Target, a bacterial tRNA-binding protein: MNEIGFLSTKLSLTSLAWINFFFYFCVMTQDASLISWDDFKKIEIRKGTIVKAEPFPEARQPAYKIWVDFGAEKGVLKTSAQVTRHYLPEHLPGKAVMGVTNFPKKQIGPLMSEFLLVGFEDESKAIILATCDPQVPDGAILK

Starting binder, an antibody Fv: VH: QVQLVQSGAEVKKPGSSVKVSCKASGGYFSDRFIHWVRQAPGQGLEWIGRIDPLNGNTNYNQKFKGRATITADKSTSTAYMELSSLRSEDTAVYYCARYGDDDDDNEDYWGQGTLVTVSS VL: QIQLTQSPSSLSASVGDRVTITCSASSSISSIYWYQQKPGKAPKAWIYYGSNLESGVPSRFSGSGSGTDYTLTISSLQPEDFATYYCQQYYNYKSTFGGGTKVEIK

Folding the sequences together gives this model.
């Protein structure tokens, strides 16, 4: 028996019978960390190529401004990324990367951030960029 | 959660130096800038400078250039601010601060403050 | 360095009043940060990037502005809002604070 307190639903429940049924099912089998196929499809992840990277001295964190070419439909988008530990700006252009391209745009100081450049933390919490096979064309959607 | 713990209060004579420490815990030390800010009694906040703990790079408020030295020791997760040639107007509470992430977590973390009193 | 001038330096107000604090920069900046400070405490982050409330900040607070002129507004002052408010900017790896605005009970 574990974590009845993580039973949280955003579902529109219409009756107490539905709540009781859902409770029994969740107690026995539900893992709240699981997603549906529809949840996965909400996230638009695309392959791109870094075309420019610059220092970002207006950021309050160690960060670069990064421009990524996401192909003809999306074009070149810009973002900020905290990738200063493993990468120098002059070594980033040409790198195959992945980005989430369907977040709302977000202003970060003078920069309008247009996508999320994705990566992984190493053991020191420094970011290592996610990449993919170079033959993937720019703008291809992760499936 | 990040926590910043500073060294204790100090009483100093004019012309001497003080070195305040700021130990970070609950997160990684080198992934954020550490800032130093002071506040004289009844006065406003005054930015002194900052350090990138990874590489030791610093920037200073021009007012303190030549007197303030900010350093960091990655092995102990501790930043230091040293102020030399102390004067009575340097009496203040000295804070270290680590700003939150603009994208994920916007909480700032501030040390508890270190009172430095400069008197003859 | 960019200088920030806050106005007024202090004000007296009653519970329920609308309060407006201004912060003017000596040259154009991309955005501003606001801090609340109570006596004997470290400053608390309050508003980031001009208009975004930090977690736990009541919706009666708002920030606006661009270029050189920024404001913090409290739509209906509450007893817990009596404090000193500072603006801050960050540009070219350096920061400055405004001089502060002390909000006091009338």
């Amino acid at each position: 028996m574990n974590e009845i307190g993580f039973l949280s639903t955003k579902l529109s429940l219409t009756s107490l019978a539905w709540i009781n049924f859902f409770f029994y099912f969740c107690v026995m089998t539900q893992d709240a960390s699981l997603i549906s196929w529809d949840d996965f499809k909400k996230i638009e992840i695309r392959k791109g190529t870094i075309v420019k990277a610059e220092p970002f001295p207006e950021a309050r964190q160690p960060a670069y401004k990064i421009w990524v070419d996401f192909g003809a439909e999306k074009g070149v988008l810009k973002t900020s990324a905290q990738v200063t530990r493993h990468y120098l700006p002059e070594h980033l252009p040409g790198k195959a990367v992945m980005g989430v391209t369907n977040f709302p745009k977000k202003q970060i100081g003078p920069l309008m951030s247009e996508f999320l450049l994705v990566g992984f933390e190493d053991e020191s919490k420094a970011i290592i960029l996610a990449t993919c096979d170079p033959q993937v064309p720019d703008g291809a959607i992760l499936k | 959660q990040v926590q910043l713990v500073q060294s204790g209060a100090e009483v100093k004579k004019p012309g001497s130096s003080v070195k305040v420490s700021c130990k970070a815990s609950g997160g990684y030390f080198s992934d954020r800038f550490i800032h130093w800010v002071r506040q004289a009694p009844g006065q406003g906040l005054e930015w002194i400078g900052r350090i990138d703990p990874l590489n030791g790079n610093t920037n200073y408020n021009q007012k303190f250039k030549g007197r303030a030295t900010i350093t960091a020791d990655k092995s102990t997760s501790t930043a230091y601010m040293e102020l030399s040639s102390l004067r009575s107007e340097d009496t203040a509470v000295y804070y270290c601060a680590r700003y939150g992430d603009d994208d994920d977590d916007n909480e700032d973390y501030w040390g508890q403050g270190t009172l430095v009193t400069v008197s003859s | 360095q960019i200088q920030l001038t806050q106005s007024p330096s202090s004000l007296s107000a009653s519970v329920g009043d609308r309060v407006t604090i201004t912060c003017s920069a000596s040259s154009s900046i991309s955005s501003i940060y606001w801090y609340q400070q109570k006596p004997g405490k470290a400053p608390k982050a309050w508003i980031y990037y001009g208009s975004n409330l930090e977690s736990g900040v009541p919706s009666r607070f708002s920030g606006s502005g661009s270029g050189t002129d920024y404001t913090l507004t409290i739509s209906s002052l509450q007893p817990e809002d009596f404090a000193t408010y500072y603006c801050q900017q960050y540009y070219n790896y350096k920061s400055t604070f405004g001089g502060g605005t002390k909000v006091e009970i009338k």

Binder residues are marked heavy or light and numbered sequentially along each chain; all other residues are the target's. The site includes the target loop from P57 to P62, where R60 pairs with heavy D108 amid several aromatic binder side chains. Heavy D52 forms a salt bridge with R85, and the light chain covers Q107 to P110. All structures and binding effects here are computed, not measured.

The first candidate combines heavy D31E, F33S and D108W with light Y49L, and its predicted affinity falls steeply. It cannot be placed reliably on the target. The mutations remove a charge partner of R60 and the rings lying against R60 to P62 and Q107 to G109, and any of these losses could contribute.

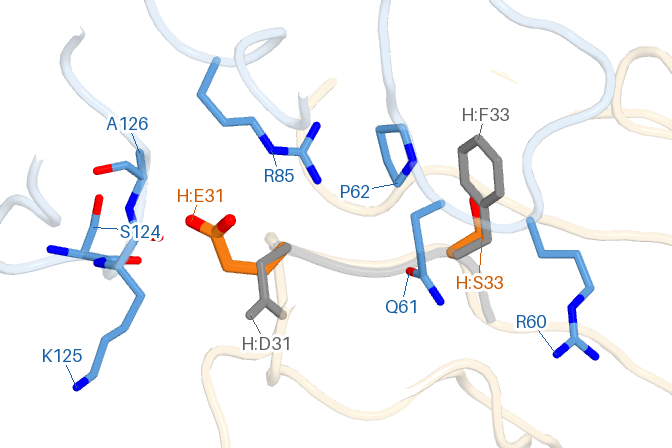
Heavy D31E and F33S laid onto the earlier pose near target R60 to P62 and R85, with old side chains gray, new ones orange and target residues blue. These views use one predicted model apiece and draw its polar contacts as dashes; the discussion ignores those that don't recur across predictions.

The expected effect of heavy F33V on affinity is negligible. Valine gives up the ring's contact with R60, but still rests against Q61 and P62, and its backbone hydrogen-bonds to Q61. A smaller nonpolar side chain seems sufficient here. The start remains the best design so far.

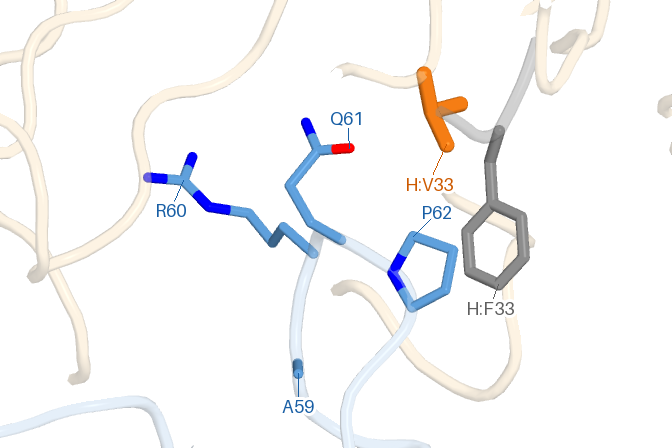
Heavy F33V beside target A59 to P62.

If heavy D108Y is engineered into the binder, the target is predicted to find it a looser partner. Tyrosine cannot replace this CDR-H3 aspartate's salt bridge to R60. That is a likely cause, though the modelled pose is too uncertain to show new contacts.

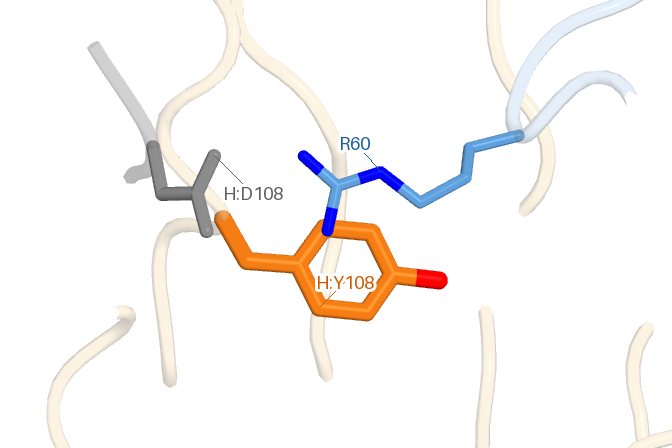
Heavy D108Y with target R60.

What heavy D103W does to predicted binding is improve it. The aspartate, in CDR-H3, has no consistent partner, whereas tryptophan nestles against target F103, K106, I108, S113, F115 and L116. Its broad ring probably buries a largely nonpolar patch that a carboxylate suits poorly. This candidate becomes the best design so far.

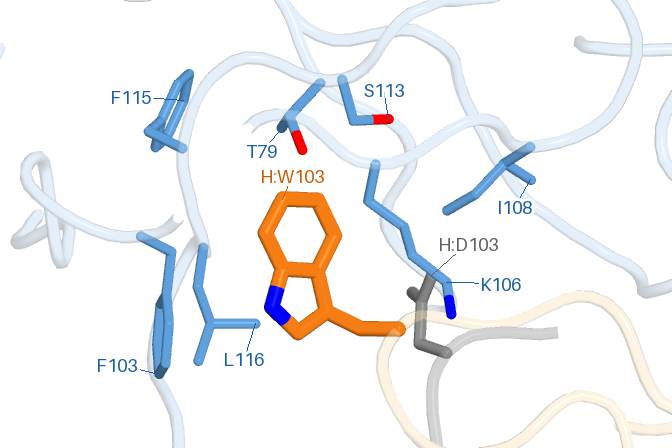
Heavy D103W among target F103, K106, I108, F115 and L116.

With heavy D101F and light N92L, computed affinity stays about where it was. Heavy position 101 trades its salt bridge and hydrogen bond with R60 for packing against F56, A59, Q61 and A63. The light-chain leucine keeps a backbone hydrogen bond to P57 and adds packing there. Gains and losses may cancel, and neither mutation is kept.

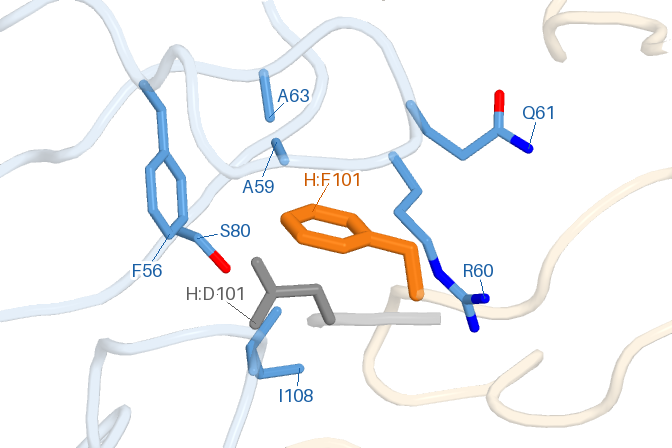
Heavy D101F near target F56, A59, R60, Q61 and A63.

The expected effect of heavy L54R and D101F with light Y33P and Y90R is strongly detrimental. No dependable pose emerges. Both lost tyrosines flank R60 in the best design so far, and the new arginines replace residues touching R85 and R60. Lost packing and charge repulsion are plausible causes, as is proline distorting CDR-L1.

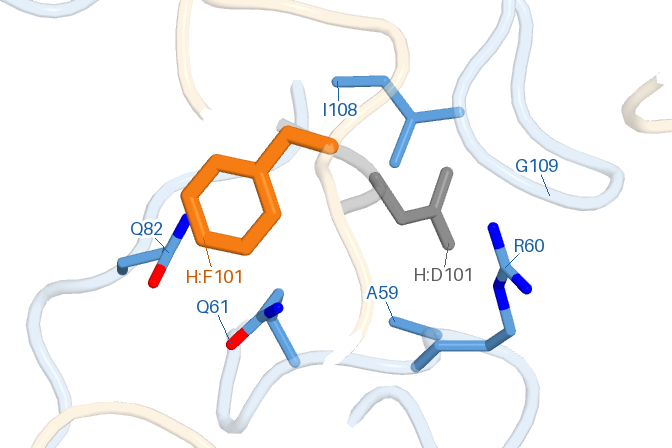
Heavy D101F laid onto the earlier pose near target R60, Q61, Q82 and I108.

Given light Y49M and Y90F, the binder is predicted to be a tighter partner. Methionine in CDR-L2 covers Q107, G109 and P110 as tyrosine does, while phenylalanine in CDR-L3 stays against E58 and R60 but leaves A59. Both mutations shed a hydroxyl, which may make burial easier, but the similar contacts do not reveal which one helps. Both are carried forward.

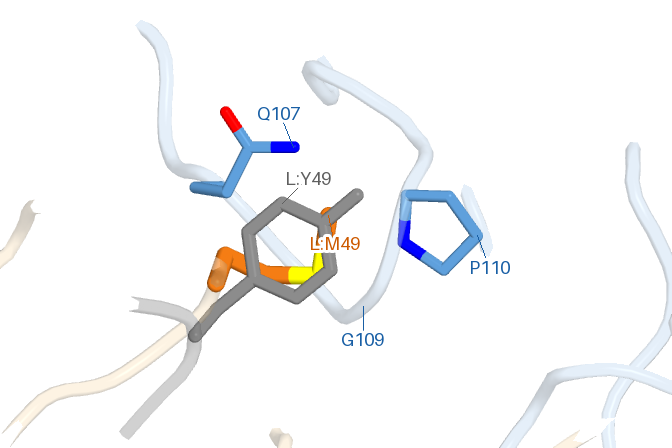
Light Y49M against target Q107, G109 and P110.

Relative to the best design so far, heavy F33T with D108Q greatly reduces modelled binding. Threonine hydrogen-bonds to Q61 but loses the ring's contact with R60, and neutral glutamine only grazes that arginine. Since valine is tolerated at heavy position 33, the broken salt bridge is the likelier cause, although this pair cannot settle it.

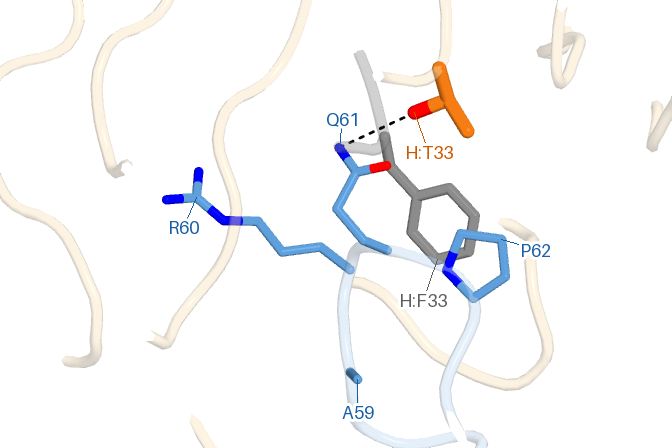
Heavy F33T beside target A59 to P62.

With heavy Y28P, S30G, R32K and F33L, all in CDR-H1, predicted affinity rises. Proline gives up the tyrosine's contacts with E121 and K125, and glycine preserves the backbone hydrogen bond to R85. Lysine lies against Q61 without the arginine's hydrogen bond. Leucine leaves R60, stays on Q61 and P62, and bonds to Q61 through its backbone. Elsewhere, heavy Y99 gains a backbone bond to Q61 and heavy D101 reaches the backbone of G109. The loops may seat better as a whole, but no single mutation can take the credit. All four are kept.

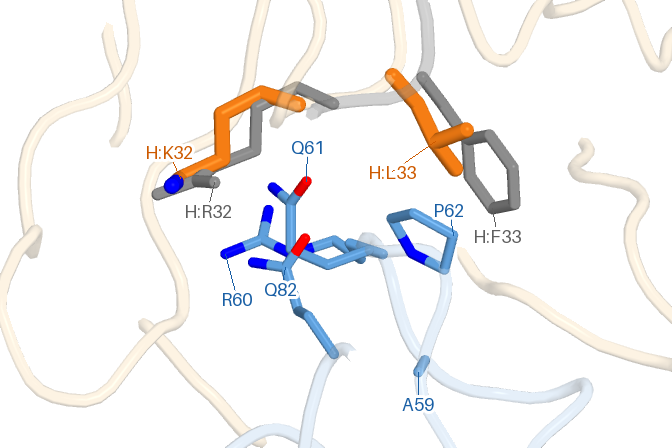
Heavy F33L and R32K near target R60, Q61, P62 and Q82.

The computed effect of heavy N55Y with light Y33W is severely detrimental. The CDR-H2 tyrosine engages R85 more fully than asparagine, packing against it and bonding to its backbone. The tryptophan still touches R60, but light Y35 loses its hydrogen bond to R60, and light Y48 loses its bonds to the backbone of Q107 and G109. The larger ring may crowd this side of the interface.

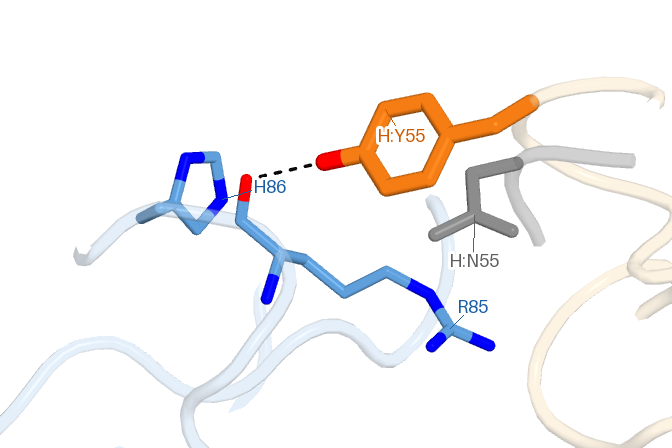
Heavy N55Y with target R85 and H86.

If heavy D31Y, K32N, L33S and W103Y are introduced, the target is expected to find the binder a much looser partner. In CDR-H1, tyrosine adds contacts with R85 and K125, asparagine stays on Q61, and serine exchanges packing for a further hydrogen bond to Q61. Heavy Y103 retains packing with I108 and L116 but covers less of the patch than tryptophan, and heavy D101 loses its salt bridge to R60. Reduced nonpolar burial is a plausible part of the cost.

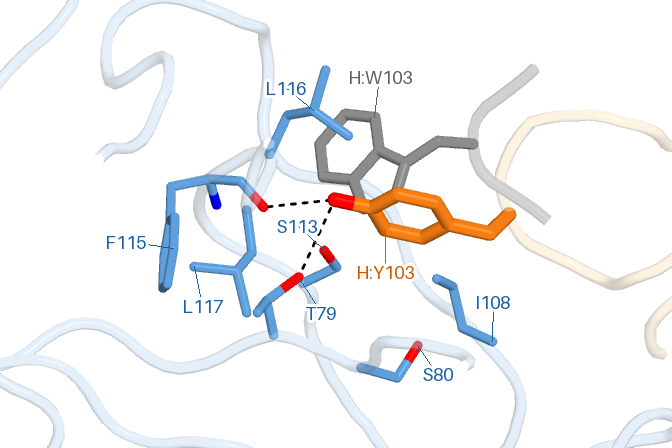
Heavy W103Y among target T79, I108, S113, F115 and L116.

What heavy D108N does to predicted binding is reduce it sharply. Asparagine is nearly the same shape as aspartate but uncharged, and the salt bridge to R60 dwindles to a marginal contact. Heavy L33 packing and a heavy G100 backbone bond with Q61 also disappear. This single mutation suggests that the charge itself anchors the target loop.

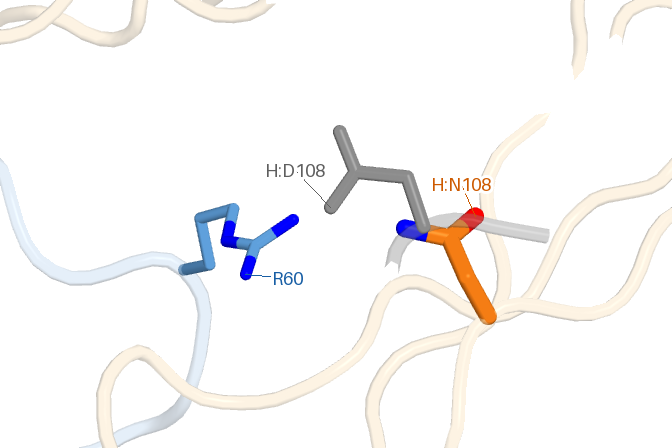
Heavy D108N with target R60.

With light N92L alone, modelled affinity falls. Asparagine only brushes P57 in the best design so far, while leucine packs against it and makes a backbone hydrogen bond. These contacts do not explain the decline. The earlier neutral pairing with heavy D101F has a different background, so it does not show that one mutation offsets the other.

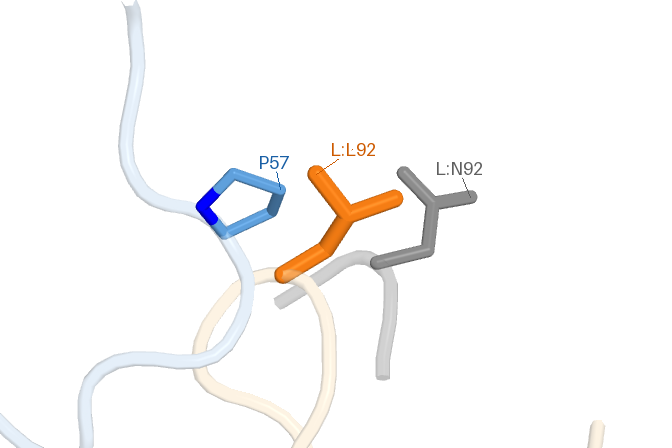
Light N92L with target P57.

The expected effect of heavy L33D, Y99F and N106D with light F90L is highly detrimental. Heavy D33 puts a charge against P62 and lets go of Q61, heavy D106 loses the asparagine's hydrogen bond to target K106, and light L90 no longer reaches E58. Heavy F99 keeps the tyrosine's contacts, but heavy D101 loses its salt bridge to R60. Several of these losses may add up.

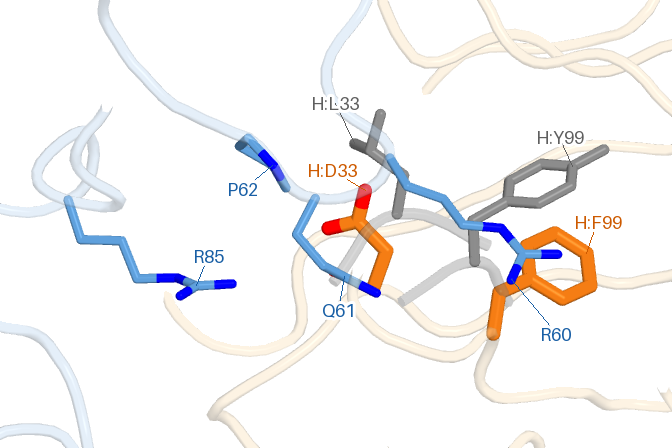
Heavy L33D and Y99F near target R60, Q61, P62 and R85.

The best design overall carries heavy Y28P, S30G, R32K, F33L and D103W with light Y49M and Y90F, and is predicted to bind far better than the start.

Its sequence: VH: QVQLVQSGAEVKKPGSSVKVSCKASGGPFGDKLIHWVRQAPGQGLEWIGRIDPLNGNTNYNQKFKGRATITADKSTSTAYMELSSLRSEDTAVYYCARYGDDWDDNEDYWGQGTLVTVSS VL: QIQLTQSPSSLSASVGDRVTITCSASSSISSIYWYQQKPGKAPKAWIYMGSNLESGVPSRFSGSGSGTDYTLTISSLQPEDFATYYCQQFYNYKSTFGGGTKVEIK

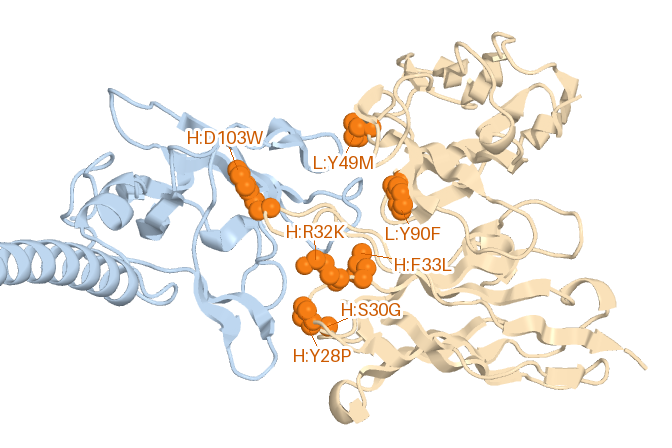
The whole final complex, target pale blue and binder pale orange, with side chains that differ from the start as orange spheres.

The predictions favor a binder that surrounds target R60 with negative charge and aromatic rings. Aspartate at heavy 108 is the best-supported requirement, joined by heavy D101 and Y99 and light Y33, Y35 and F90. They also favor tryptophan at heavy 103 to cover the nonpolar patch around target I108, F115 and L116. Nonpolar side chains suit heavy 33, against Q61 and P62, and light 49, over G109 and P110, although the gains there come from combined mutations. Heavy D52, never varied, keeps its pairing with R85.

The clearest things to avoid are removing the charge at heavy 108 and adding leucine alone at light 92. Grouped mutations also caution against shrinking heavy 103, making heavy 33 polar, replacing light Y33, or placing arginines near R60 and R85. Extra local contacts do not by themselves mean better predicted binding.